# Nanobody mutations against a formamidopyrimidine-DNA glycosylase H2TH domain

The target is a formamidopyrimidine-DNA glycosylase H2TH domain protein from Actinomycetes.

Target sequence: MVAHLGPDLLGDDWNPHIAAGNLAANSQRPLGETLLDQKVMAGIGNVYCNELCFLSGHLPTTPVGMLADPLRLVMRAREMLWFNRSRLSRCTTGDTRPGRQLWVYGRAGQPCRRCGTLIEYDSTGRRVTYWCPSCQR

Starting nanobody, numbered sequentially along its chain: QVQLQESGGGLVQAGGSLRLSCKASGISVSDSFMTWYRQAPGKERELVALIFSDGSIFTVDSVKGRFTISRDNVQNTVYLEMNNLKPEDTAVYYCNALLFYLPPDYWGQGTQVTVSS

The predicted pose of the binder on its target:
């Protein structure tokens, strides 16, 4: 059973090459779906998935084959989870002040912190998604 | 402004040792994901070793047991201790820093390591 799960981002057996290979394995698969798949790598939930898509510059619907550097994305994911491992409020912006901690998640209708474009969202699926339509492609 | 300055490269005989240094300014090495890469002539840049912000490390199989990455948070410096050097270790070695909340990462200028047989 454990052999069928991806590397745990905070686990002792973390291997970024394995996680990057799993992430890139199906080039046409949407980025958001792939990040949430625990068989790719374990530990990413919906909040982090949306935030990582933003930081990658890609939409959750963008095929993973468009990633220039899958290894860098998985390393970023691990650092993000590690930074937040014992925090009550998740921070993906590096700014821990209240109201400034997230790039896109939960911020529909608010200005993107990078470009000022209003954050969009889609609540029609099983999981809500948020994105900046100017920063993400 | 973030700057990374590598040093410690040079010419060494096979079986010898070197310690590379990467001094950072504008960021803290303890808050960053720090990586050593190398690039031999005519080859693509390749990962050598990395240290996460928590201090855990990963070293590629080709240098495992010979190279050790470490850091000094007070001096804001990352090291690559290179032992039992082989001619195939000849390359320009680059330091790289990544902050999880910023899209661009940062690169040093590189330091040449040449291992003679």
């Amino acid at each position: 059973m454990v052999a069928h799960l991806g590397p745990d981002l905070l686990g002792d057996d973390w291997n970024p090459h394995i996680a990057a290979g799993n992430l890139a394995a199906n080039s046409q698969r949407p980025l958001g779906e792939t990040l949430l798949d625990q068989k790719v790598m374990a530990g990413i939930g919906n909040v982090y998935c949306n935030e990582l898509c933003f930081l990658s510059g890609h939409l959750p619907t963008t095929p993973v084959g468009m990633l220039a550097d899958p290894l860098r994305l998985v390393m970023r994911a691990r650092e993000m989870l590690w930074f937040n491992r014992s925090r009550l409020s998740r921070c993906t912006t590096g700014d821990t002040r209240p109201g400034r901690q997230l790039w896109v998640y939960g911020r529909a209708g608010q200005p993107c912190r990078r470009c000022g474009t209003l954050i969009e969202y889609d609540s029609t699926g099983r999981r809500v998604t948020y994105w900046c339509p100017s920063c993400q492609r | 402004q973030v700057q990374l300055q590598e040093s410690g490269g040079g010419l060494v005989q096979a079986g010898g040792s070197l310690r590379l240094s990467c001094k950072a300014s504008g960021i803290s090495v303890s808050d960053s994901f720090m990586t050593w890469y190398r690039q031999a002539p005519g080859k693509e840049r390749e990962l050598v070793a990395l240290i996460f912000s928590d201090g855990s490390i990963f070293t590629v199989d080709s240098v495992k047991g010979r190279f050790t990455i470490s850091r000094d948070n007070v001096q804001n410096t990352v090291y690559l201790e290179m032992n039992n050097l082989k001619p195939e270790d000849t390359a320009v070695y680059y330091c790289n820093a990544l902050l999880f909340y910023l899209p661009p990462d940062y690169w040093g200028q590189g330091t040449q390591v040449t291992v003679s047989s």

However plausible they seem, all structures and binding effects here are computed predictions, not measurements.

## Packing by CDR1 and CDR2

Should the binder mutation F58Y weaken binding relative to the parent, meaning the best design so far? No, predicted binding is about the same. In CDR2, F58 lies against the target's N15, P16 and H17. Tyrosine keeps the ring and the contacts with P16 and H17, but not the one with N15. The added hydroxyl seems to offer nothing, and the starting design remains the parent.

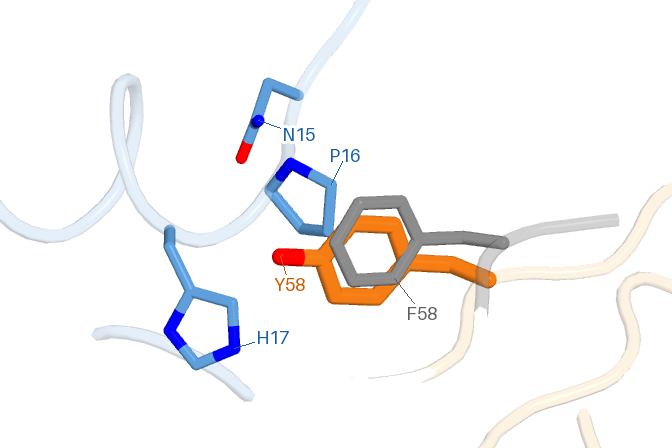
F58Y beside the target's N15, P16 and H17, with the old side chain gray, the new one orange and target residues blue. Only one of the repeated predictions is pictured each time, with dashes for its possible hydrogen bonds; the text goes by what most predictions agree on, which may be fewer bonds.

Is the pair F33W and L50I an improvement or a regression? It is a predicted regression, and neither is kept. Tryptophan at 33 in CDR1 meets the same target residues as phenylalanine, M75 and E79. In CDR2, L50 rests on M75, whereas I50 only grazes M75 and P16. The binder shifts, and its S53 loses a backbone hydrogen bond to E79. The larger ring or the differently branched isoleucine may fit poorly, but this trial cannot separate them.

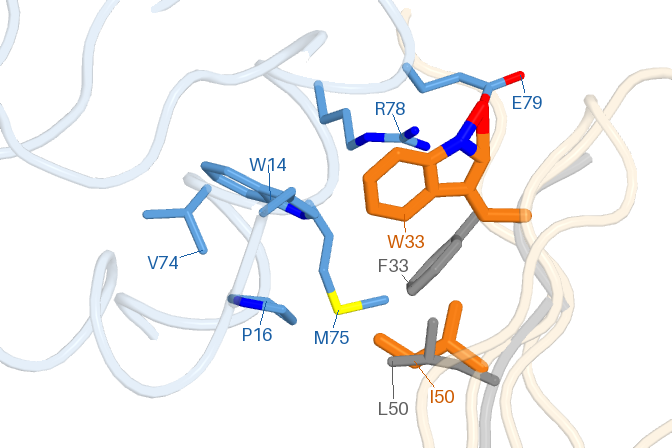
F33W and L50I with the target's W14, P16, V74, M75, R78 and E79.

## Hydrophobic side chains in and around CDR3

What is the impact of F58L together with F100L? It is most likely strongly negative, and the parent stays. F100, in CDR3, nestles among the target's E79, M80, F83 and T92 while its backbone hydrogen-bonds to R76. F58 covers the separate patch from N15 to H17. With both rings replaced by leucine, the binder cannot be placed reliably. Lost aromatic surface is a plausible cause, though either position could be responsible.

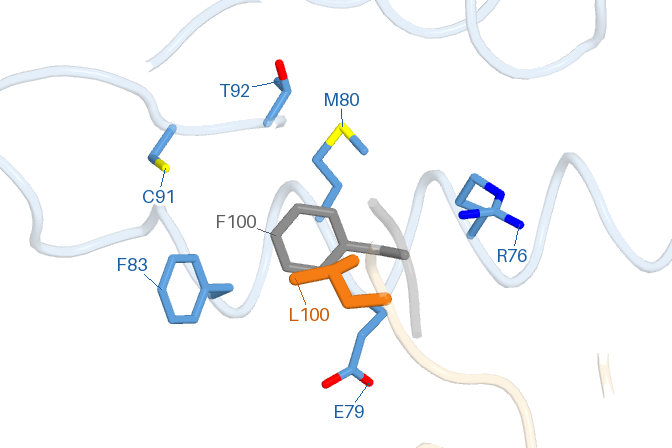
F100L with the target's R76, E79, M80, F83, C91 and T92.

What is the verdict on F100V? It is unfavorable, with far weaker predicted binding, so F100 stays. No dependable pose emerges, and this time a single mutation is responsible. Valine is hydrophobic but short, and probably cannot span the target surface from M80 and F83 to T92 as the phenyl ring does.

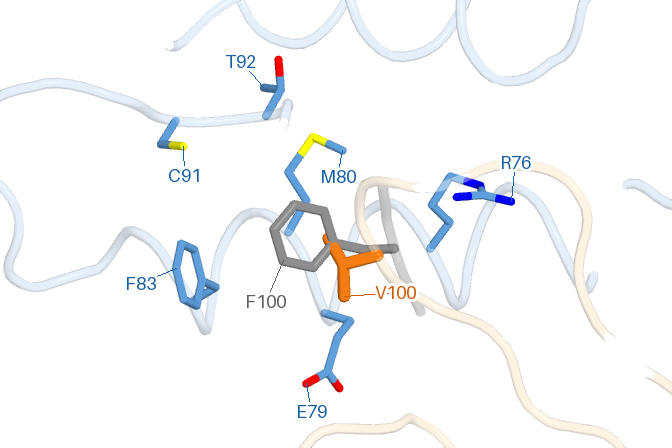
F100V with the target's R76, E79, M80, F83, C91 and T92.

Does F100S bring about stronger binding? No, predicted binding falls sharply, and the mutation is dropped. Again the binder's placement is uncertain. Serine could in principle make the same backbone hydrogen bond to the target's R76, but its small polar side chain offers little to M80 and F83. Together with valine, it suggests that this site needs a large hydrophobic group.

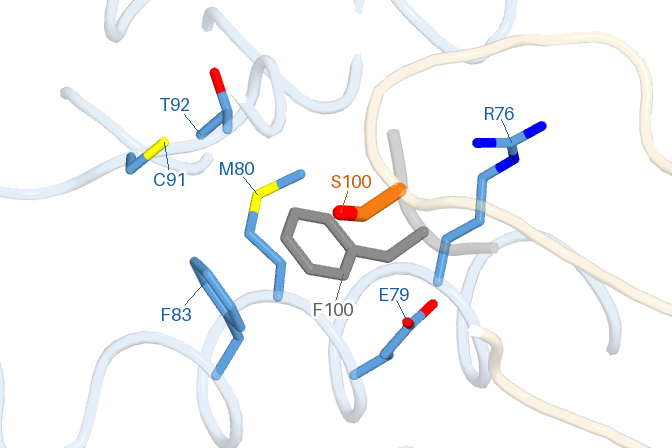
F100S with the target's R76, E79, M80, F83, C91 and T92.

Does the binder do better with L98F and F100L? No, it is predicted to bind worse, and the parent is unchanged. L98, also in CDR3, lies along the target's R72 and R76, whose side chains have nonpolar stems suited to leucine. The pair effectively moves a ring from 100 to 98, and yields no trustworthy pose. Losing F100 fits the earlier results, but the effect of L98F itself is unknown.

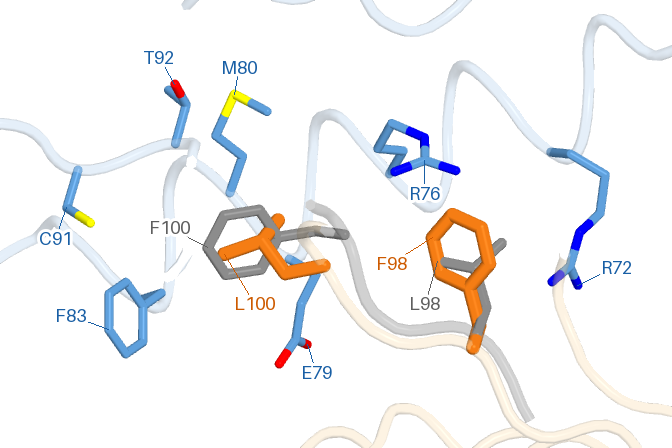
L98F and F100L with the target's R72, R76, E79, M80, F83, C91 and T92.

## The edges of the interface

Should S32F make the binder bind worse than the parent? No, the two are expected to bind about equally, and S32 stays. This CDR1 serine only brushes the target's E79, and phenylalanine finds no lasting partner. Elsewhere, the binder's F100 gains packing against R76 while S53 loses its backbone hydrogen bond to E79. A hydrophobic ring presumably adds little when it has no target surface to cover.

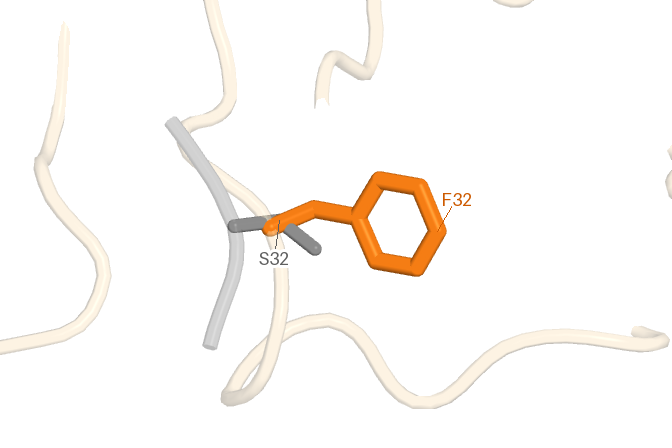
S32F, with no target residue close enough to be drawn.

Do S56D and D105W together improve on the parent or set it back? They are a large predicted setback and are discarded. S56, in CDR2, has only slight contact with the target's R78, while D105, in CDR3, lies against R72 and forms a salt bridge with it. The variant has no reliable pose. Tryptophan cannot replace that charge pairing, which makes it a reasonable suspect, but the new aspartate at 56 may also contribute.

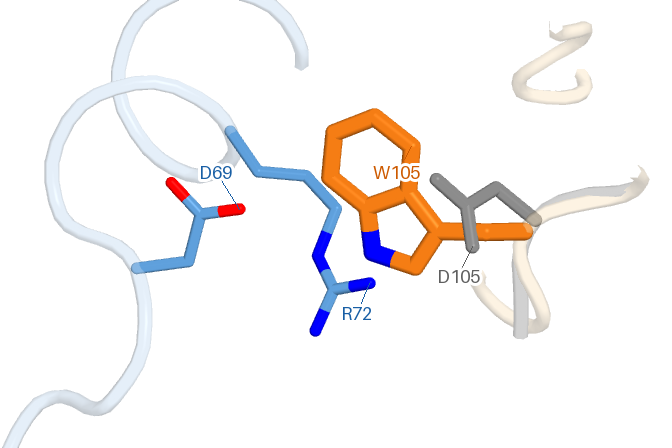
D105W laid onto the parent's pose, with the target's D69 and R72.

## Around the target's R78 and E79

How does F52E affect binding? The effect is most likely negative, so it is not kept. In CDR2, F52 packs against the target's W14, R78 and E79. Glutamate touches M75 and forms a salt bridge with R78, but gives up W14 and brings its negative charge close to E79. The binder's framework residue L47 also loses contact with H17. Repulsion and lost nonpolar packing probably outweigh the new salt bridge.

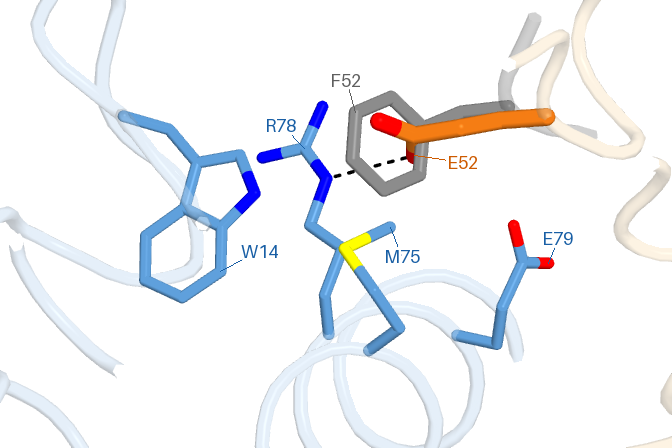
F52E with the target's W14, M75, R78 and E79.

What is the verdict on F52V? It is favorable, with stronger predicted binding, and the variant becomes the parent. Valine keeps contact with the target's W14 and E79, though not R78. Elsewhere, the binder's N96 gains a hydrogen bond to R72, and F100 packs against R76. Unlike glutamate, valine makes the side chain smaller without adding charge, which may let the binder settle more comfortably against the helix.

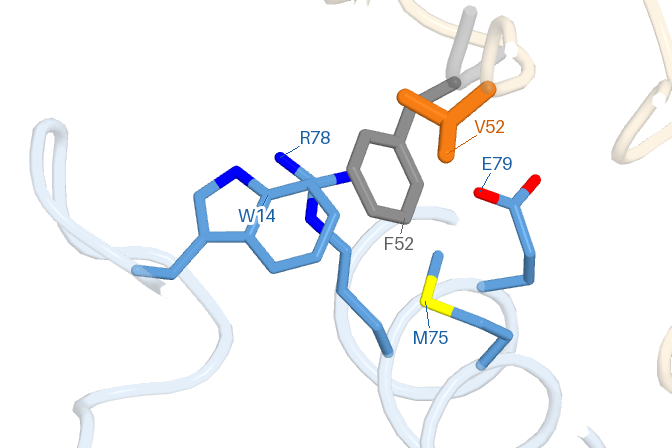
F52V with the target's W14, M75, R78 and E79.

Does S53R strengthen binding over this new parent? No, predicted binding weakens, and S53 stays. This CDR2 serine hydrogen-bonds to the target's E79 through both backbone and side chain. Arginine might seem a natural partner for glutamate, yet it only leans on E79 and F83, with neither hydrogen bond and no salt bridge. The binder's L98 also loses contact with R72. A short hydrogen-bonding group appears to suit the spacing better than a long charged one.

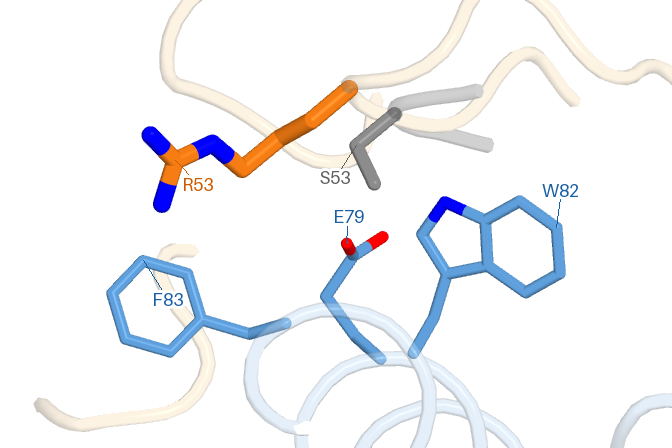
S53R with the target's E79, W82 and F83.

Does the binder bind better with D54G and P104E? Yes, it is predicted to bind far better, and both mutations are carried forward. In CDR2, D54 forms a salt bridge with the target's R78 and rests on W82, whereas glycine hardly reaches either. In CDR3, P104 has no steady partner, while glutamate forms a salt bridge with the target's R114. The contacts of binder L47 with H17 and of F100's side chain with R76 are lost. The new charge pair may help, and glycine may ease the CDR2 turn, but neither mutation is tested alone.

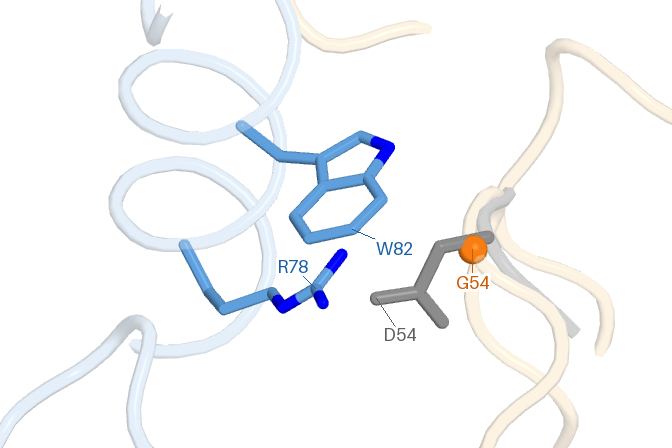
D54G with the target's R78 and W82.

Should S32D be expected to weaken binding? No, it is predicted to match the parent, which stays. Like serine, aspartate only skims the target's E79. The binder's S53 gains a backbone hydrogen bond to R78 and contact with W82, without a net benefit. With both a ring and a charge making little difference, position 32 seems too peripheral to matter much.

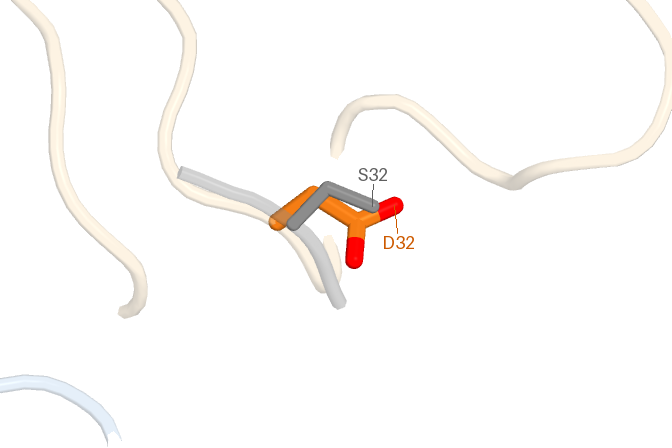
S32D, with no target residue near enough to be shown.

## Aromatic positions in CDR3 and CDR1

Is Y101I an improvement or a regression? It is a large predicted regression, so Y101 stays. Both side chains at this CDR3 position rest on the target's loop residues T93 and G94, and the one contact lost is between the binder's P103 and the target's L55. That hardly explains so large a drop. Possibly a flat ring covers the glycine backbone better than branched isoleucine, or supports the shape of CDR3.

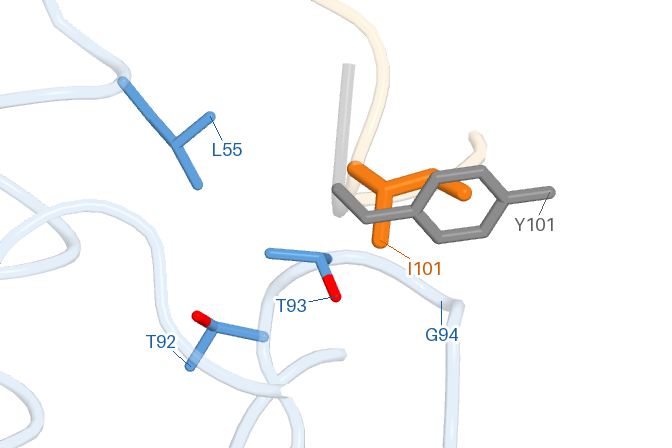
Y101I with the target's L55, T92, T93 and G94.

What is the impact of F33L? It is most likely positive, and the mutation is kept. Leucine retains the phenylalanine's contacts with the target's M75 and E79. The binder's L98 loses contact with R72, and P103 with L55, so the contacts do not explain the gain. A smaller hydrophobic side chain may simply fit the helix better, which agrees with the earlier tryptophan result, although that variant also carried L50I.

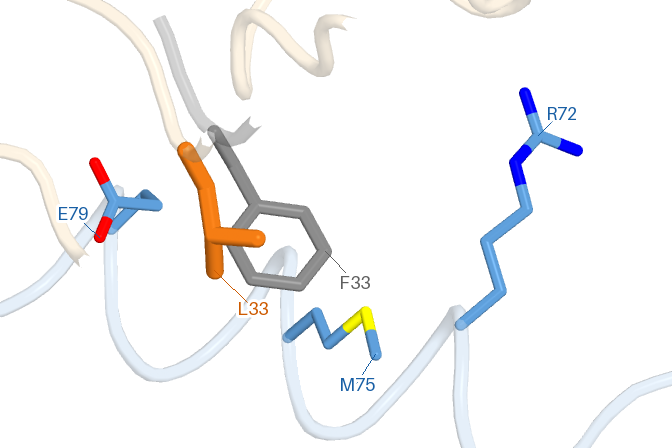
F33L with the target's R72, M75 and E79.

## What this target wants from a binder

The best design carries F33L, F52V, D54G and P104E. It has a confidently modelled interface and is predicted to bind far better than the starting nanobody.

Its sequence: QVQLQESGGGLVQAGGSLRLSCKASGISVSDSLMTWYRQAPGKERELVALIVSGGSIFTVDSVKGRFTISRDNVQNTVYLEMNNLKPEDTAVYYCNALLFYLPEDYWGQGTQVTVSS

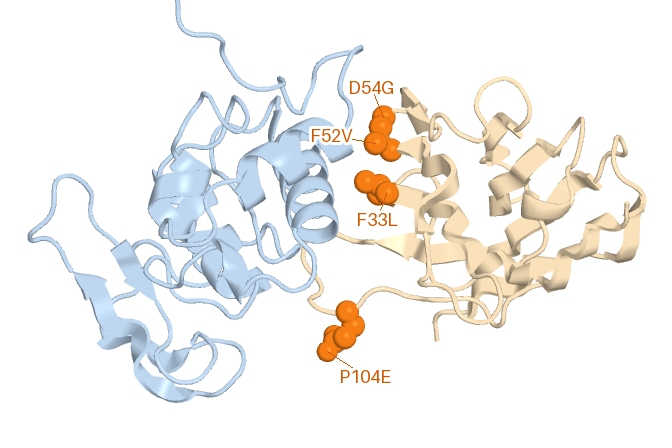
The whole final complex, with the target pale blue, the binder pale orange and the side chains that differ from the start as orange spheres.

The predictions favor a binder that grips the target's helix from R72 to F83 and reaches the neighboring loops. In CDR3, they favor aromatic rings at F100, against M80, F83 and T92, and at Y101, over T93 and G94. The backbones of binder residues 100, 102 and 103 hydrogen-bond to R76, while L98 packs against M75 and R76. D105 pairs with R72 and is worth keeping, although it was never changed alone.

In CDR1 and CDR2, the predictions favor compact hydrophobic side chains: leucine at 33 against the target's M75 and E79, and valine at 52 against W14 and, in the final model, R78. Serine at 53 supplies hydrogen bonds to E79 and W82. Either phenylalanine or tyrosine serves at 58, over P16 and H17, and position 32 is tolerant. G54 and E104 are favored as a pair, though the salt bridge from E104 to R114 is not among the final model's contacts.

The predictions argue against smaller, nonaromatic side chains at binder positions 100 and 101, a negative charge at 52 beside the target's E79, and a long arginine in place of S53.